# A nanobody against a CGNR zinc finger protein

Our target was the zinc finger CGNR domain-containing protein: MEATDHLRDSLAAAVALANTFGGEFAQGRIRPAGDEAGVEASLRLTTRRIPTIDLPTFAAGGRDLYAVLRLLLDGDTDAAADGVNALLESTRAAPRLVREGDALWHLHFVGPGVSAATGWIAELATAVAMLVGSDASRLRSCGADRCDNLFLDTTRSRTQRFCSTSCQNRSKVAAHRARRL

Our starting nanobody, numbered sequentially along the chain, was: QVQLQESGGGLVQAGGSLKLSCTASGLGDLFFQMGWFRQIARKKREFVASILQYPGIKNYLDSVKGRFIISRDDAKNTLYLQMNSLKPEDTAVYYCAARGLDRKKGKKRLSYYWGQGTQVTVSS

The predicted pose of the binder on its target:
């Protein structure tokens, strides 16, 4: 039951889905409208089996996850917990042991009778719930202008300031120009 | 540019009802909470009710719970406060507020944006 790798992957997927549908700017431009490819890219961080994409469900879940993560980052853990608990309730998240064929039993956080999309939102919300209840200091906001992305700082020294190399490069170019002015 | 415009204030007898509206513009995906605050004369502004935009959680000041109902019409981008069983102590200036991402000074933090306020007066 050491869920460190799975939980880390699910949390990364939650942040990616949140960035797909939340915020105004991404990587220097107006955030592209979230689409099925964005959902697929997010889920591939934690699964190789992509469900049929119910875009409205993933869009709503992604916006919800973004809002909760922003509240958490701002230090309002009570509001973040309220939001996560509401999301867990609406998706009927529940711990269940599952297995395929003769594989070992493993733990999922999907209640009975929900769609695959709703089940994925439940799994991702559960990962965020565990972040709210633990050390959230690795959750960061991108330091670049015109980027509202969130990211998980996985560096040993906690030195990551940008969500991507693109934002890091954009920030270096902007700082260089400001010094010459 | 975020703009919040309240309406629906006025004079009402104790026990009566009043419905406040707040029409919002410029909210976009950056707003996570909306709510109502009030300022009773010679007192600090106090929380009345809020709604967490996603997934729609409502919270109330204990003294208004069961009497006030917050709601939002997403199609009209309008926040409401239905105030029932009004008491003289509900007399205040009521402010609409939104909580969203503020990028001023290069920091990305949540800030409150405020309307101009609308007067509610409850007479005995």
């Amino acid at each position: 039951m050491e869920a460190t790798d799975h939980l880390r992957d699910s949390l990364a997927a939650a942040v990616a889905l949140a960035n797909t549908f939340g915020g105004e700017f991404a990587q220097g431009r107006i955030r592209p409208a979230g689409d099925e490819a964005g959902v697929e890219a997010s889920l591939r961080l934690t699964t190789r089996r992509i469900p049929t994409i119910d875009l409205p469900t993933f869009a709503a879940g992604g916006r919800d996850l973004y809002a909760v993560l922003r509240l958490l980052l701002d230090g309002d853990t009570d509001a973040a917990a309220d939001g996560v608990n509401a999301l867990l309730e609406s998706t009927r998240a529940a711990p269940r042991l599952v297995r395929e064929g003769d594989a070992l039993w493993h733990l999922h956080f999907v209640g009975p009778g929900v769609s695959a999309a709703t089940g994925w939102i439940a799994e991702l919300a559960t990962a965020v719930a565990m972040l709210v209840g633990s050390d959230a200091s690795r959750l960061r906001s991108c330091g670049a202008d015109r980027c509202d992305n969130l990211f998980l700082d996985t560096t040993r020294s906690r030195t990551q300031r940008f969500c991507s190399t693109s934002c890091q490069n954009r920030s270096k170019v902007a700082a260089h120009r400001a010094r010459r002015l | 540019q975020v703009q919040l415009q309240e309406s629906g204030g006025g004079l009402v007898q104790a026990g009566g009802s009043l419905k406040l509206s707040c029409t919002a513009s410029g909210l976009g995906d950056l707003f996570f909470q909306m709510g109502w605050f009030r300022q009773i004369a010679r007192k600090k502004r106090e929380f009345v009710a809020s709604i967490l935009q996603y997934p729609g959680i409502k919270n109330y000041l204990d003294s208004v719970k069961g009497r006030f109902i917050i709601s939002r019409d997403d199609a009209k981008n309008t926040l409401y406060l239905q105030m029932n069983s009004l008491k003289p102590e509900d007399t205040a200036v009521y402010y609409c507020a939104a909580r969203g991402l503020d990028r001023k000074k290069g920091k990305k933090r949540l800030s409150y944006y405020w309307g101009q306020g609308t007067q509610v007066t409850v007479s005995s």

Every structure and binding effect described here was predicted by computation, not measured.

## The target's loops and helical face

The first mutant was Asp29Tyr+Lys108Ser. In the nanobody's CDR1, Asp29 had formed a salt bridge with target Arg31, while Lys108 in CDR3 hydrogen-bonded to the target backbone at Cys142, Ala144 and Cys147. Computed binding went down sharply. No reliable pose emerged, so we could only suspect that one or both polar attachments were missed.

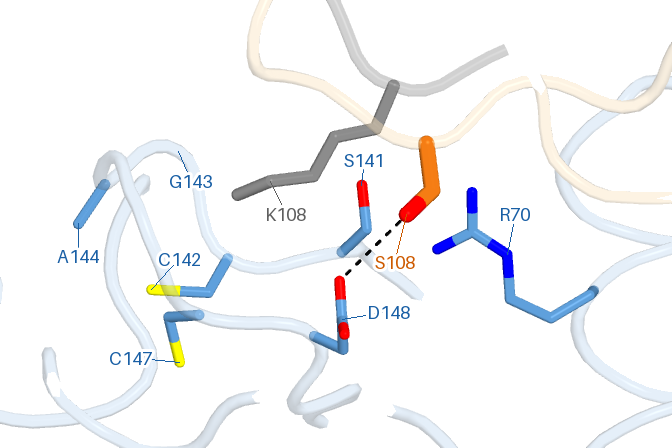
Lys108Ser near target Cys142, Ala144 and Cys147, with the old side chain gray, the new one orange and target residues blue. Dashes in these pictures mark polar contacts in a single prediction; the text goes by what most predictions agree on, which may be fewer bonds.

Next came Leu30Ser+Pro55Phe. Leu30 in CDR1 had rested against target Gly23 and Glu24, and Pro55 in CDR2 against Ala86. This mutant ranked about level with the parent, which we kept. Ser30 only grazed target Glu24, while Phe55 reached Asp64 and Leu87. Binder Leu101 picked up target Asp148, and binder Tyr54 lost its packing against Asp64. Gains and losses may have cancelled.

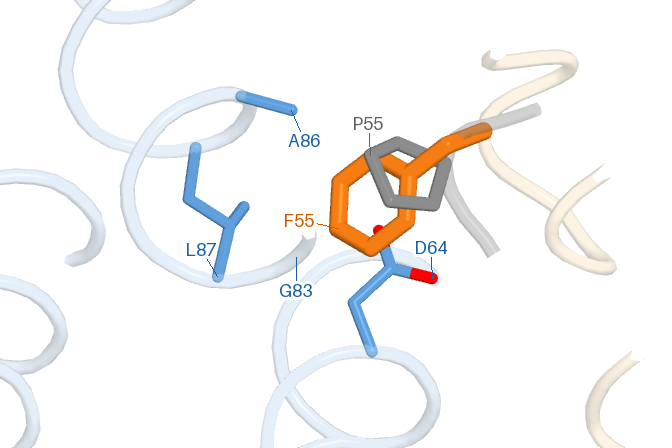
Pro55Phe beside target Asp64, Ala86 and Leu87.

Leu30Arg+Arg103Asn changed that same leucine along with CDR3's Arg103, which had lain against target Phe25 and formed salt bridges with Glu24 and Asp148. It was a far poorer predicted binder, with no dependable pose. A short, neutral asparagine probably could not span those acidic loops, though Arg30 may have contributed.

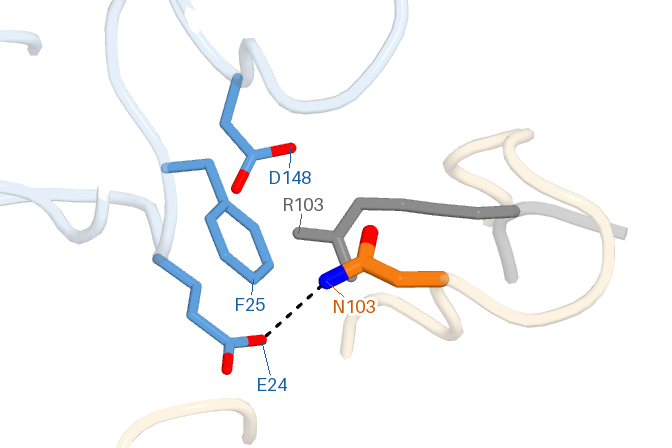
Arg103Asn with target Glu24, Phe25 and Asp148.

In Pro55Arg+Arg99Asn, the proline beside target Ala86 was replaced together with CDR3's Arg99, the salt-bridge partner of target Asp74 and Asp76. The mutant ranked far worse and could not be placed with confidence. Lost charge pairing was one plausible cause, a bulky charge at position 55 another.

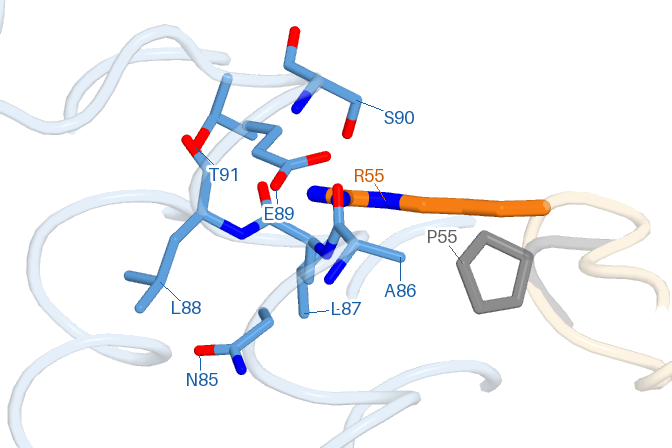
Pro55Arg, laid onto the parent's pose, near target Ala86, Leu87 and Ser90.

What about Pro55Leu+Leu110Thr? Pro55 had touched target Ala86, while CDR3's Leu110 lay against target Leu71 and Asp74, hydrogen-bonding to the latter through its backbone. Computed binding went down. The pose was uncertain, leaving no contacts to explain why.

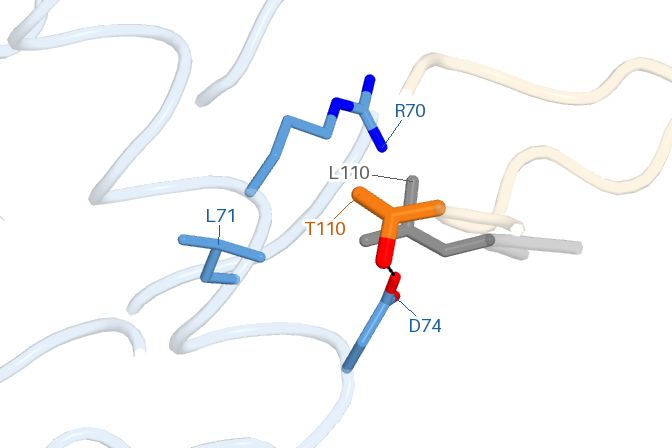
Leu110Thr beside target Arg70, Leu71 and Asp74.

Asp29Arg+Leu110Phe again replaced the leucine on target Leu71, this time with the aspartate that paired with target Arg31. It was expected to be a much weaker binder. Without a trustworthy pose, repulsion between arginines and crowding by the new ring remained guesses.

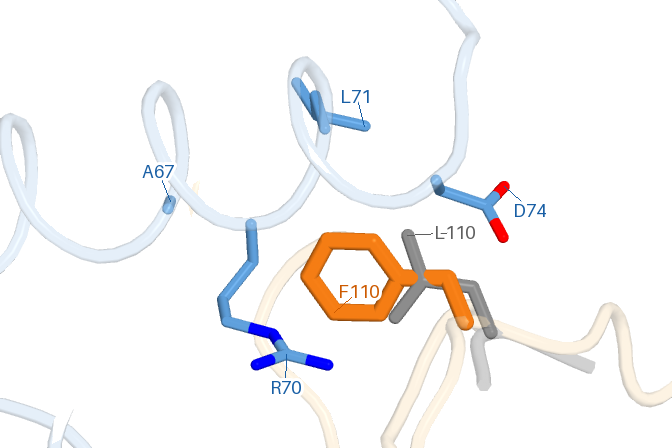
Leu110Phe near target Ala67, Arg70, Leu71 and Asp74.

Arg103Phe+Lys108Gln changed the CDR3 side chains that held target Glu24 and Asp148 and the backbone around Cys142. The mutant ranked far below the parent and had no convincing pose. Removing positive charge beside acidic side chains and backbone carbonyls was a likely cost.

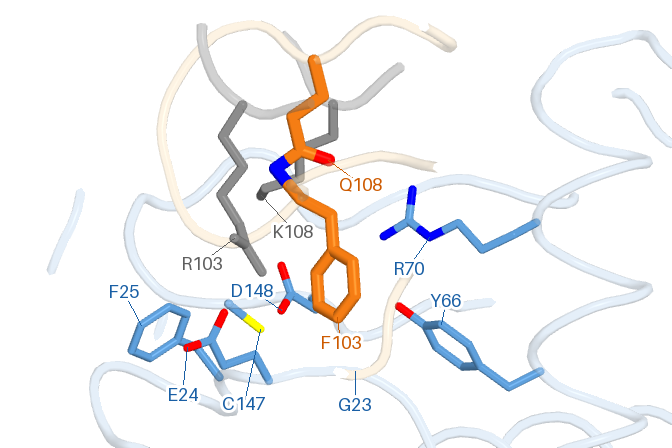
Arg103Phe+Lys108Gln, laid onto the parent's pose, near target Glu24, Phe25, Cys147 and Asp148.

Phe32Ile+Arg103Tyr replaced the same bridging arginine and a CDR1 ring that had leaned on target Tyr66, Ala67 and Arg70. This was a poorer predicted binder, its placement unresolved. Tyrosine could not supply arginine's salt bridges, but we could not separate that from the mutation at 32.

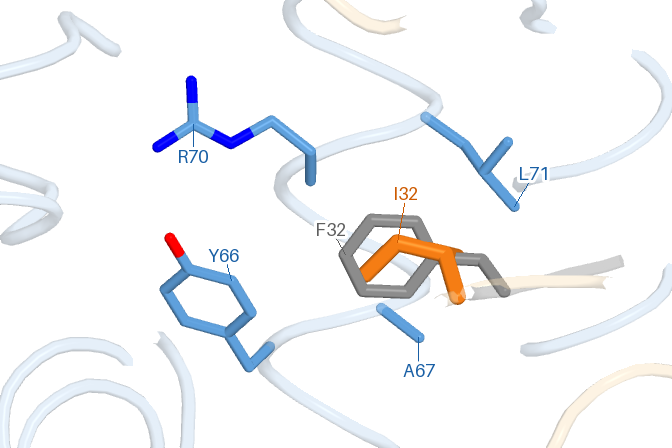
Phe32Ile with target Tyr66, Ala67, Arg70 and Leu71.

## CDR2 and the surface around target Leu71

Still working from the starting sequence, we came to Ile57Ala+Lys58Ile in CDR2. Ile57 had touched target Asp82 and Ala86, and Lys58 had no lasting contact. The modelled interface improved, and this became the parent. Ala57 kept target Asp82, binder Asn59 gained a hydrogen bond to it, and binder Pro55 reached target Asp64. The smaller alanine perhaps let the loop settle closer, although Ile58, still without a steady partner, could have helped indirectly.

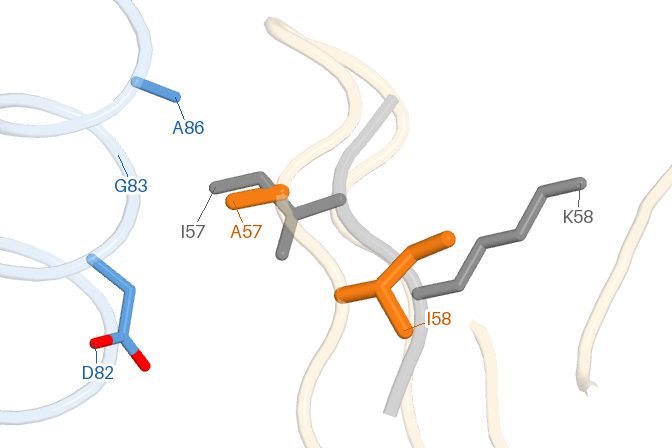
Ile57Ala+Lys58Ile near target Asp82, Gly83 and Ala86.

Lys104Ile+Leu110Thr changed a CDR3 lysine with no persistent contact and the leucine lying on target Leu71 and Asp74. Computed binding fell steeply, and no pose was reliable. Lost leucine packing or an altered loop shape might have been responsible.

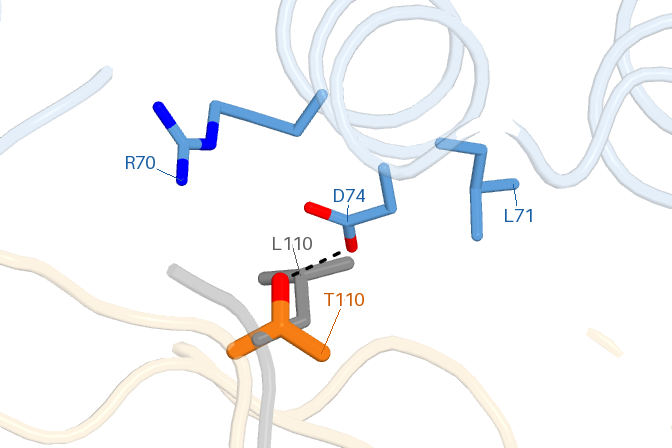
Leu110Thr with target Arg70, Leu71 and Asp74.

In Leu52Thr+Lys108Tyr, the old CDR2 leucine had touched target Leu71, and the lysine had bonded to the backbone around target Cys142. The result was a much poorer predicted binder with no clear placement. Losing either the hydrophobic contact or the hydrogen bonds could have mattered.

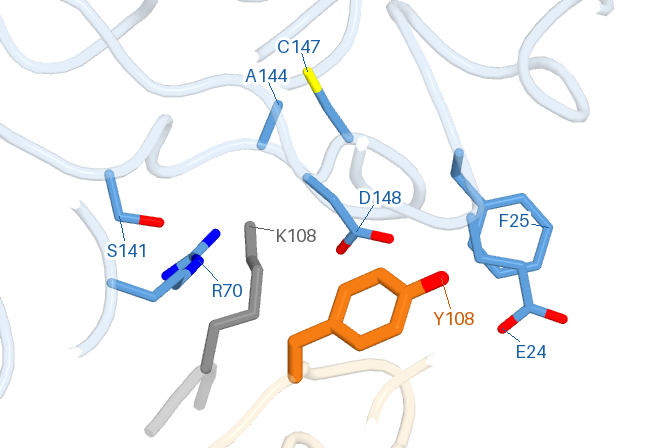
Lys108Tyr, laid onto the parent's pose, near target Arg70, Ala144, Cys147 and Asp148.

Then came Phe32Val+Leu110Thr. Both old residues had lain along one target helix, Phe32 on Tyr66, Ala67 and Arg70, and Leu110 on Leu71 and Asp74. The mutant ranked far better and became the parent.

Val32 kept target Tyr66 and Ala67, while Thr110 retained the backbone hydrogen bond to Asp74 and added one from its hydroxyl. The whole nanobody shifted: its Leu52 moved from target Leu71 to Asp64 and Gly83, and its Gln53 reached Ala60. Binder Leu30 and Tyr54 let go of target Gly23 and Arg63, respectively. Since Leu110Thr had also appeared in losing mutants, its hydroxyl was unlikely to be the whole story. Perhaps the smaller side chains together allowed a new seating.

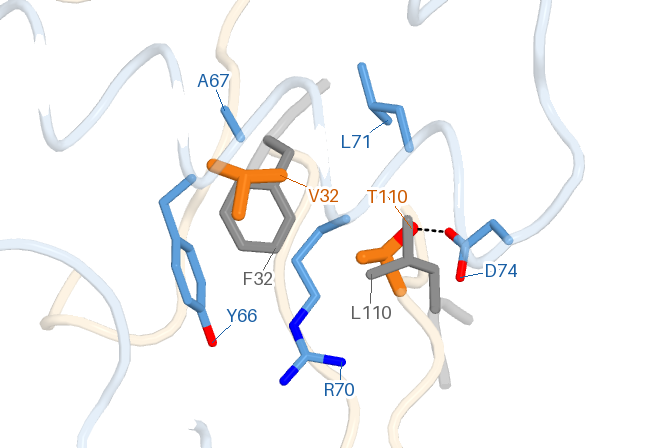
Phe32Val+Leu110Thr along target Tyr66, Ala67, Arg70, Leu71 and Asp74.

## Around target Asp64 and Asp148

Val32Phe+Tyr54Gly followed. Val32 had touched target Tyr66 and Ala67. By now, CDR2's Tyr54 lay against target Leu87, Ser90 and Thr91, hydrogen-bonding to Thr118 and, through its backbone, to Asp64. The modelled interface deteriorated badly.

Gly54 kept only the backbone bond, and Phe32 touched only target Ala67. Binder Thr110 gained packing against target Arg70, but binder Ala57 lost Ala86, and CDR3 lost hydrogen bonds to Arg70 and Asp74. Removing the tyrosine ring probably hurt, and the restored phenylalanine may have fitted the shifted pose poorly.

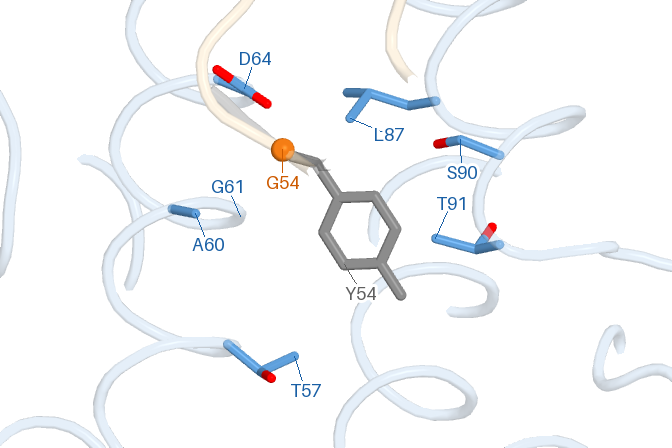
Tyr54Gly near target Asp64, Leu87, Ser90 and Thr91.

Asp29Ser+Arg103His returned us to the salt bridges. Asp29 had paired with target Arg31 and shared a backbone hydrogen bond with Gly23, while Arg103 held target Glu24, Phe25 and Asp148. This mutant was expected to be a weaker binder, so the parent stayed. Ser29 merely brushed target Gly23 and Glu24. His103 kept arginine's neighbours and hydrogen-bonded to Asp148, but made no salt bridges. The lost charge pairs apparently outweighed binder Tyr54's new contacts with target Thr57 and Ile121.

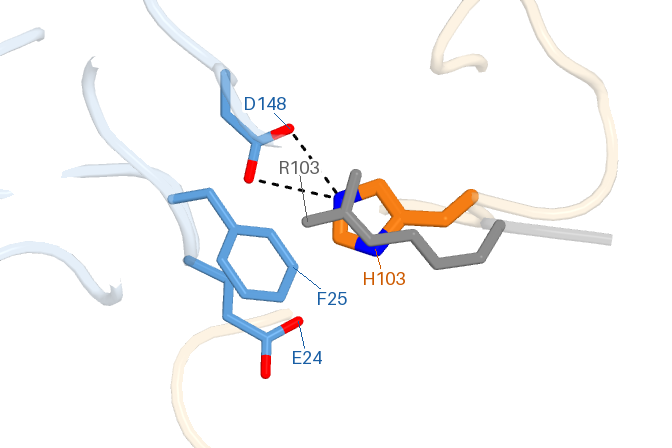
Arg103His with target Glu24, Phe25 and Asp148.

In Pro55Leu+Lys108Leu, the proline had scarcely reached target Ser90. The lysine had hydrogen-bonded to the backbone of target Cys142, Ala144 and Cys147, and through its own backbone to Arg70. Computed binding went up, and both mutations were kept.

The pose shifted again. Leu55 settled against target Ala60 and Gly61, with a backbone bond to Asp64. Leu108 lay against target Tyr66 and Asp148 and kept the bond to Arg70. Binder Gln33, Phe47 and Leu52 gained target Ala79, Asp82 and Leu87, respectively, while binder Asp29 lost its salt bridge and Gln53 lost target Ala60 and Asp64. Broader packing seemed to repay the lost polar contacts, though neither leucine could be credited alone, and Pro55Leu had earlier lost in other company.

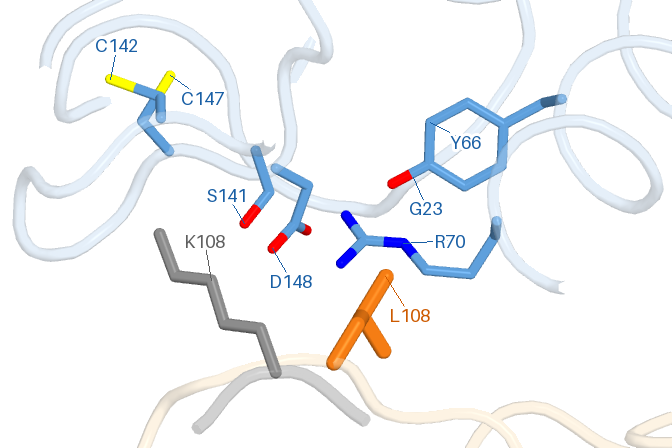
Lys108Leu near target Tyr66, Arg70, Cys142 and Asp148.

## The whole interface

That mutant was the best overall, a far better predicted binder than the start, with a confidently modelled interface. It carried Phe32Val+Pro55Leu+Ile57Ala+Lys58Ile+Lys108Leu+Leu110Thr: QVQLQESGGGLVQAGGSLKLSCTASGLGDLFVQMGWFRQIARKKREFVASILQYLGAINYLDSVKGRFIISRDDAKNTLYLQMNSLKPEDTAVYYCAARGLDRKKGKLRTSYYWGQGTQVTVSS

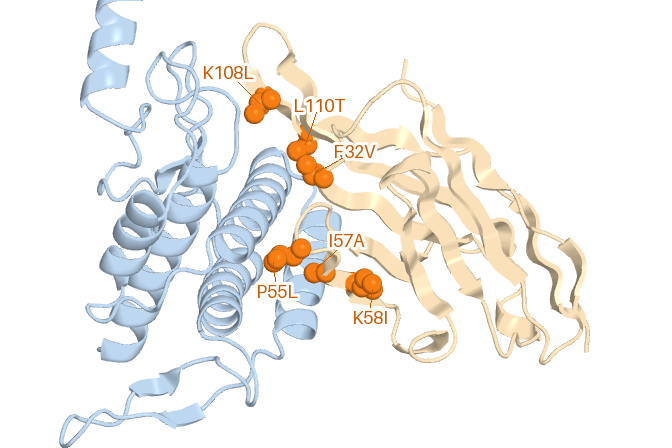
The final complex, with the target pale blue, the binder pale orange and side chains that differ from the start as orange spheres.

So what did this target want? Mutations came in pairs, so lessons about single positions remained inferences. On the helices, the predictions favored sizeable hydrophobic or aromatic side chains at binder positions 52, 54 and 55, covering target Ala60, Asp64 and Leu87. Beside these they favored compact ones: valine at 32, alanine at 57, and threonine at 110 to hydrogen-bond with target Asp74.

At the acidic patches, they favored long, positive side chains, with binder Arg99 facing target Asp76 and binder Arg103 bridging target Glu24 and Asp148. Position 108 could take leucine, in a pose where binder Lys107 bonded to the target backbone from Cys142 to Ala144. The predictions argued against replacing either arginine, giving up Asp29 while it paired with target Arg31, or shrinking Leu52 or Tyr54, since every mutant that did so ranked worse.